# Mutating a helical minibinder against an anti-sigma factor antagonist

The target is an anti-sigma factor antagonist from the bacterium Erythrobacter. Its binding site is a mostly helical surface where hydrophobic side chains lie among glutamates and arginines.

Target sequence: MTGAELDWKTEERGSALIIAPSGRVDESTADNFKTNLIEHVKAAPANAVIDLAGIDYMSSRGLRALTLAQRAGQETDTTIVLARPNETMREILAISRYDMVFRVADTIEDAIGH

Starting minibinder, 78 residues: SEEERAFRRRLIEGLEERFSAMLKEAQAAGRPVPAPSEVDFPAEPGESEEQRALRRRLGAILLEMGRDYPEDWARFFQ

In silico complex, binder last:
């Protein structure tokens, strides 16, 4: 079976790019998630907000993609903030300790700033 | 509910503690951590089906991280 794709939306808001994937990040979509996430982060200005409201689930390969995107953002001085995780995603971020690696915001406004 | 939140906190803490021990043991042996199919994390008495599913999901994420990305994850649990 060929790899599935996630849906992607982006929006520029001042010094931030809002990156909003939708779907499940599992074995079939993880490569698509990684590739697209890194591309969007490299194109982002000082801030990249990854809006997780459309993400139902994320595997360990999806979490790895977040790490790789952060490394890519460091090369361009782009800060990544995760926004709007659902309850399942919040627990995944907690058990993986990714809530210690990334700032996690409840709203897009909080993710962009004050 | 407060009881559900308390269960989730205990679950996360217990999984992290057990995973940390597994990681230390695997590192000492020069082997990867066990696969999710080889380990069943301990359950509390009276566990519901929903609580069991959550425990297994979170445990699997920890083990998959330790096996698939050992260099990246090992330092978080030392």
């Amino acid at each position: 079976m060929t790899g599935a794709e996630l849906d992607w939306k982006t929006e520029e808001r001042g010094s931030a790019l809002i990156i909003a994937p939708s779907g499940r990040v599992d074995e079939s979509t993880a490569d698509n998630f990684k590739t697209n996430l890194i591309e969007h982060v490299k194109a982002a200005p000082a801030n990249a907000v990854i809006d997780l409201a459309g993400i139902d689930y994320m595997s360990s390969r999806g979490l790895r993609a977040l790490t790789l995107a952060q490394r890519a953002g460091q090369e361009t001085d782009t800060t990544i903030v995760l926004a709007r995780p659902n309850e399942t995603m919040r627990e995944i971020l907690a058990i993986s300790r990714y809530d210690m690696v990334f700032r996690v915001a409840d709203t897009i406004e909080d993710a962009i700033g004050h | 509910s407060e009881e559900e939140r308390a269960f989730r906190r205990r679950l996360i803490e217990g999984l992290e503690e057990r995973f940390s021990a597994m990681l230390k043991e695997a590192q000492a042996a020069g082997r990867p951590v066990p696969a999710p199919s080889e380990v069943d994390f301990p359950a509390e008495p009276g566990e519901s089906e929903e609580q069991r599913a959550l425990r297994r999901r979170l445990g699997a994420i920890l083990l998959e991280m330790g096996r698939d990305y050992p260099e990246d994850w090992a330092r978080f649990f030392q």

In the starting design, binder I12 and L15 on helix 1 join L58 and L62 on helix 2 around target I95. Binder R8 pairs with target E87 and E91, while helix 3 reaches target R64, R71, R97 and V101.

All structures and binding effects here are predicted by computation, not measured in a lab. Each variant is made from the best design so far, the incumbent, and compared with it.

## D68L

D68L is favored by the calculation and becomes the incumbent. Aspartate and leucine alike only graze target S60 from this helix 2 position, so direct contact explains little. Elsewhere, binder I61 settles against target Y57, and binder D72 loses its salt bridge to target R71.

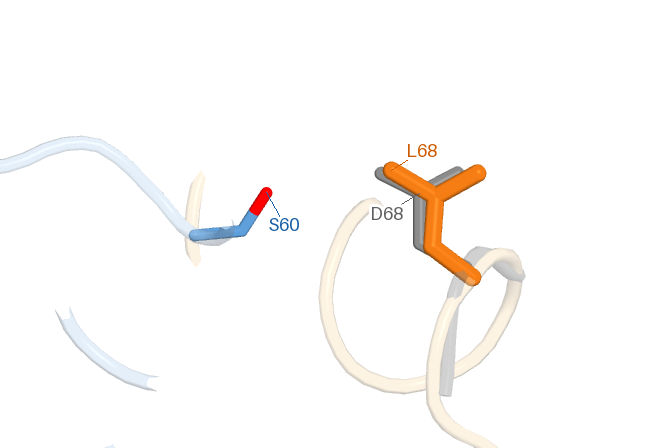
D68L beside target S60, with the old side chain in gray, the new one in orange and the target in blue. Only one of the repeated predictions is pictured each time, with dashes for its possible hydrogen bonds; the text goes by what most predictions agree on, which may be fewer bonds.

## R8E

R8E underperforms badly in silico and is dropped. The helix 1 arginine forms salt bridges with target E87 and E91, whereas the glutamate variant cannot be placed reliably on the target. Repulsion between neighboring acids is the likely cause.

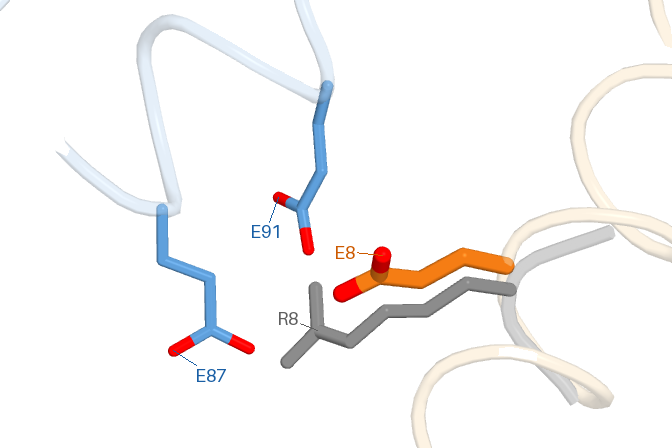
R8E overlaid on the incumbent's pose, with target E87 and E91.

## E16Q

E16Q is expected to enhance affinity and is carried forward. On helix 1, a salt bridge to target R97 gives way to hydrogen bonds with the backbone of target A94 and I95. Unlike a carboxylate, glutamine's amide can donate hydrogen bonds to backbone carbonyls, which may explain the gain. Binder I61 and E64 also pick up hydrogen bonds to target S60.

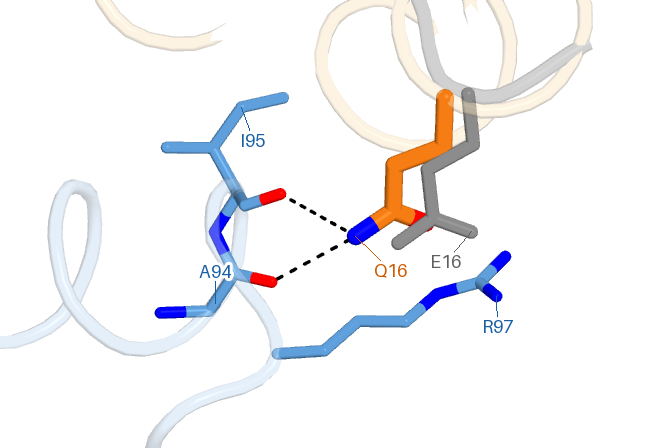
E16Q with target A94, I95 and R97.

## R57V

R57V makes no appreciable difference to the prediction, so arginine stays. Both side chains rest against target Y57 from helix 2, suggesting that valine can stand in for the nonpolar stem of arginine.

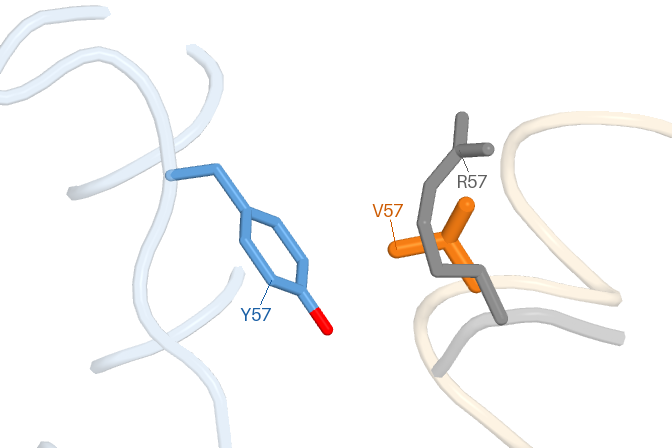
R57V next to target Y57.

## Q16F

The calculation strongly disfavors Q16F. Phenylalanine leans on target R97 but cannot reproduce glutamine's hydrogen bonds to the backbone of target A94 and I95. Binder helix 3 also loses W73's contact with target Y98 and F76's backbone hydrogen bond to target R97, hinting that the bulky ring disturbs the nearby fit.

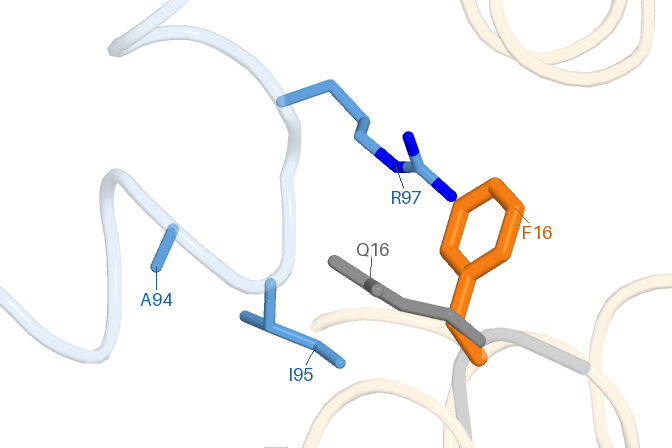
Q16F with target A94, I95 and R97.

## E64Q

E64Q is expected to reduce affinity sharply and is set aside. The helix 2 glutamate hydrogen-bonds to target S60 but lies near target E27, so removing its charge might seem helpful. Yet the variant yields no dependable binding pose. Since glutamine can also form hydrogen bonds, the contacts leave this loss unexplained.

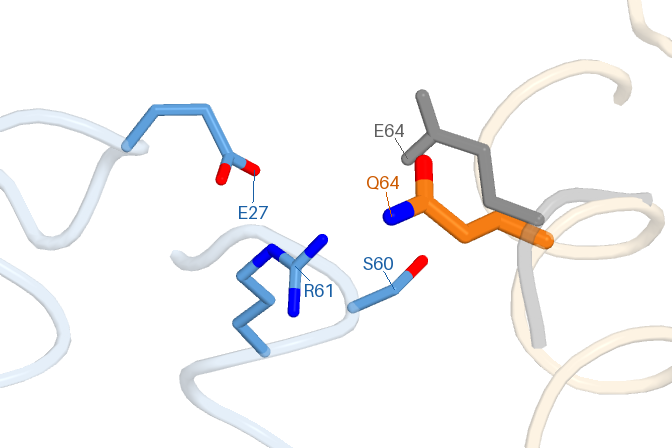
E64Q overlaid on the incumbent's pose, with target E27, S60 and R61.

## L15T

L15T underperforms the incumbent by a wide margin in silico. Threonine still touches target I95, as leucine does, but it is shorter, more polar and less suited to a helix. It may cover the isoleucine less well or destabilize binder helix 1.

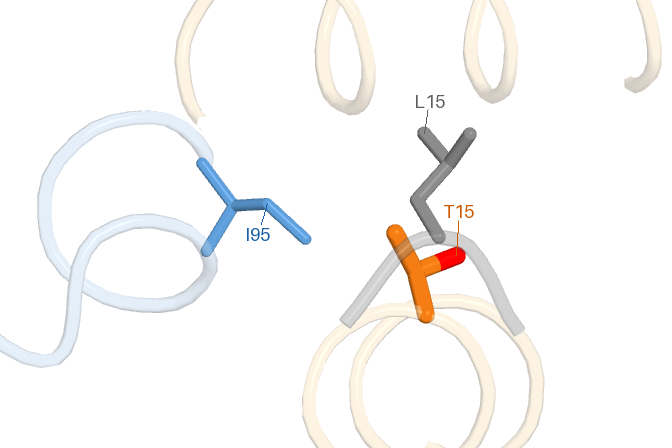
L15T beside target I95.

## R57N

R57N is heavily disfavored by the calculation. Asparagine keeps the contact with target Y57 and even adds a hydrogen bond to it, while binder E64 loses its bond to target S60. Because valine is tolerated here, the missing charge is an unlikely culprit. A short polar group may simply be a poor substitute for nonpolar surface.

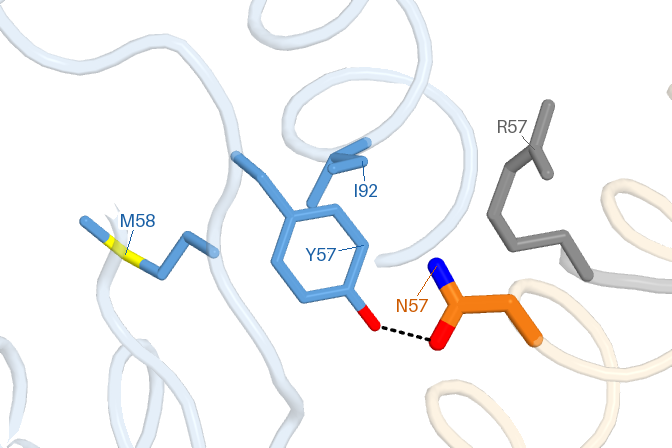
R57N with target Y57, M58 and I92.

## W73A/F76I

W73A/F76I greatly outperforms the incumbent in silico, and both helix 3 mutations are kept. Alanine gives up tryptophan's contact with target Y98 and finds no steady partner. Isoleucine now reaches that tyrosine and retains phenylalanine's packing against target R97 and V101, though the backbone hydrogen bond to R97 goes.

Binder I61 also gains contact with target I95, and binder L68 with target R61. Smaller side chains may let the helices seat better, but neither mutation can be credited alone.

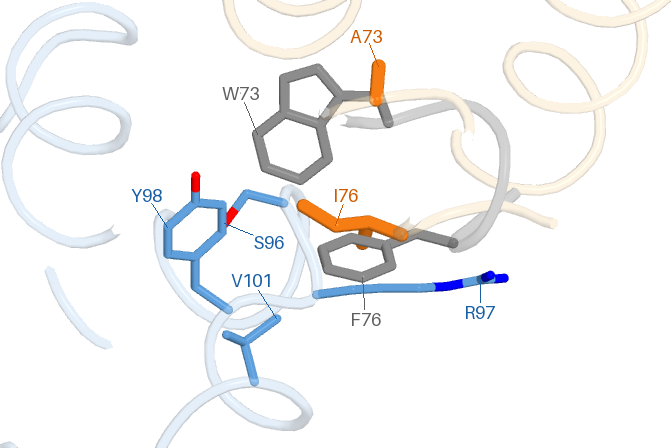
W73A/F76I with target S96, R97, Y98 and V101.

## F77Y

Predicted affinity is essentially unchanged by F77Y, which is not adopted. Phenylalanine lies against target S96 and R97; tyrosine keeps the R97 contact and hydrogen-bonds to the backbone of target I95. Binder Q16 loses its own bond to that residue, so one donor appears to replace another.

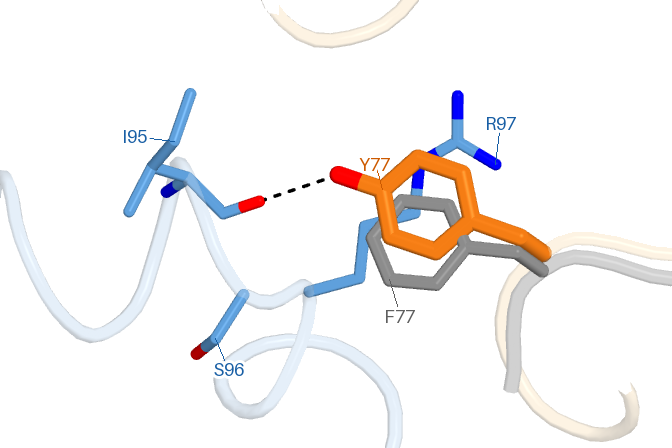
F77Y with target I95, S96 and R97.

## L58F/F77R

L58F/F77R is expected to reduce affinity substantially, and the incumbent stands. Binder F58 touches target E91 and I95 as leucine does, but R77 abandons the ring's contacts with target S96 and R97. Binder L15 and I61 also lose touch with target I95. Crowding at position 58, lost packing at 77 or both could be responsible.

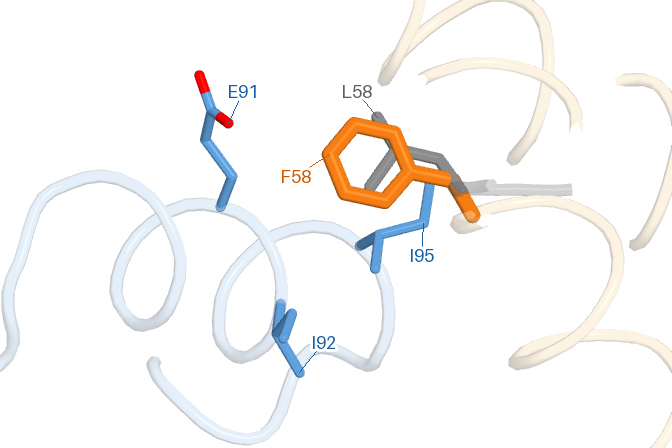
L58F with target E91, I92 and I95.

## L68E

L68E performs on a par with the incumbent in silico, so leucine remains. Glutamate trades packing against target R61 for a hydrogen bond to target S60, while approaching the like charge of target E27. Tolerance of an acid here suggests that the D68L gain involves more than charge, perhaps because leucine and glutamate both suit a helix better than aspartate.

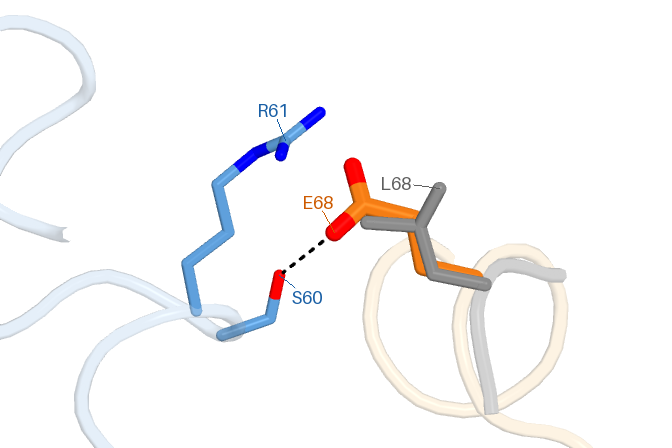
L68E beside target S60 and R61.

## L54I

The calculation is indifferent to L54I, and it is not kept. Either isomer merely brushes target E91 from helix 2, consistent with a peripheral position where branching matters little.

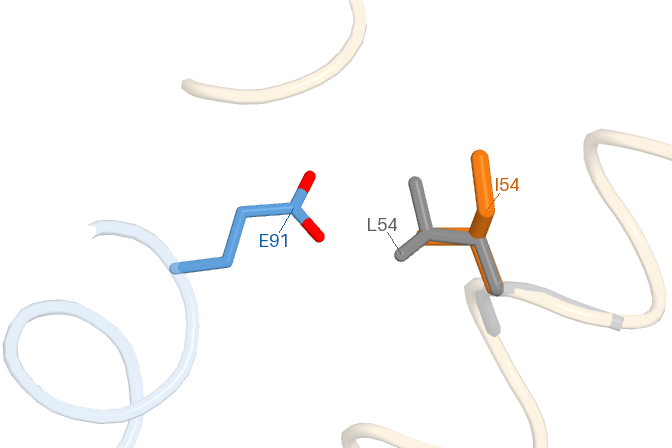
L54I near target E91.

## R75L

R75L leaves expected affinity about where it is, and the incumbent is retained. Leucine removes a positive charge near target R71 but makes no lasting contact of its own. The apparent repulsion between the two flexible arginines probably costs little.

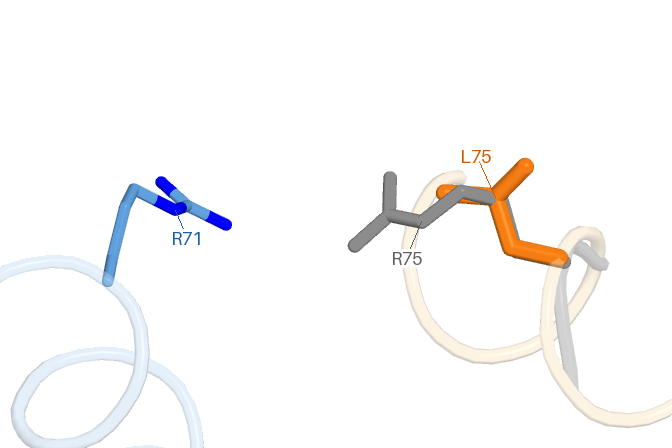
R75L with target R71.

## I61N

I61N underperforms in silico and is discarded. The backbone hydrogen bond with target S60 survives, but the packing against target I95 disappears. A polar amide is probably a poor match for that hydrophobic neighbor.

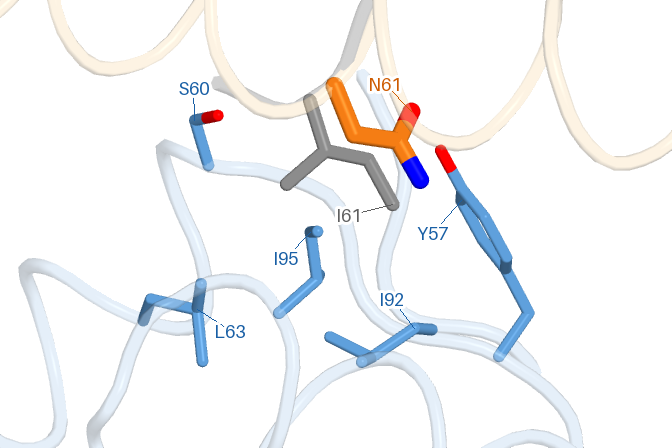
I61N with target Y57, S60, L63, I92 and I95.

## R8H

R8H is neither favored nor disfavored by the calculation, so arginine stays. Its salt bridge with target E91 shrinks to a glancing contact with histidine. Read alongside R8E, this suggests that avoiding a negative charge matters more here than keeping the ion pair.

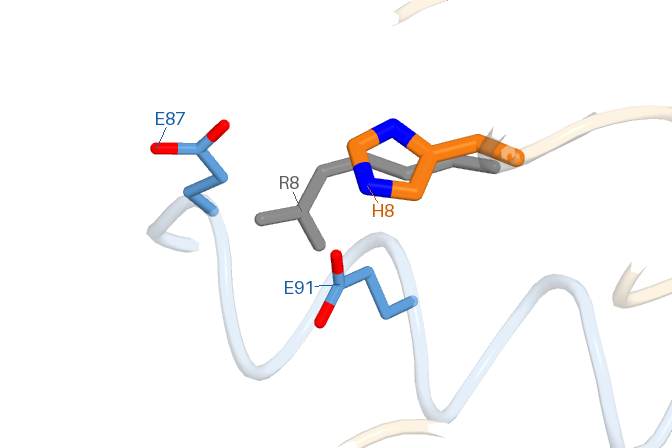
R8H with target E87 and E91.

## The resulting design: E16Q/D68L/W73A/F76I

The best design carries E16Q/D68L/W73A/F76I. It far outperforms the starting sequence in silico, and its interface is predicted with confidence.

Final sequence: SEEERAFRRRLIEGLQERFSAMLKEAQAAGRPVPAPSEVDFPAEPGESEEQRALRRRLGAILLEMGRLYPEDAARIFQ

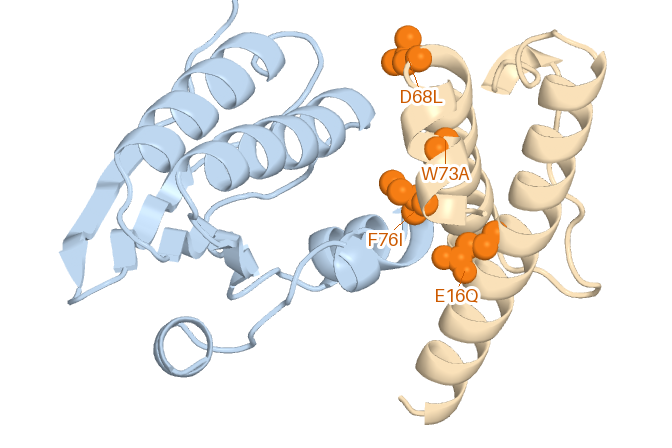
The final complex, with the target in pale blue, the binder in pale orange and the E16Q/D68L/W73A/F76I side chains as orange spheres.

## What this target wants from a binder

The predictions favor a hydrophobic collar around target I95, supplied by binder I12, L15, L58, I61 and L62. Aliphatic side chains suit it, and the polar replacements tried at 15 and 61 are disfavored. At its edge, binder position 16 does best with a glutamine that bonds to the target backbone, ahead of glutamate and well ahead of phenylalanine.

Over target S96, R97, Y98 and V101, the preferred binder combination is a small A73 with a branched I76. An aromatic ring fits at 77, with phenylalanine and tyrosine about equal. Arginine there, combined with phenylalanine at 58, is best avoided.

Around the rim, binder R8 and R57 pair with target E91, and binder D72 with target R64 and R71. The calculations accept histidine at binder position 8 and, in an earlier incumbent, valine at 57, but strongly disfavor glutamate at 8 and asparagine at 57. They favor leucine or glutamate at binder position 68, and keeping glutamate at 64 even though it has no clear target contact in the final model. Binder positions 54 and 75 tolerate the mutations tried and appear to carry little of the interface.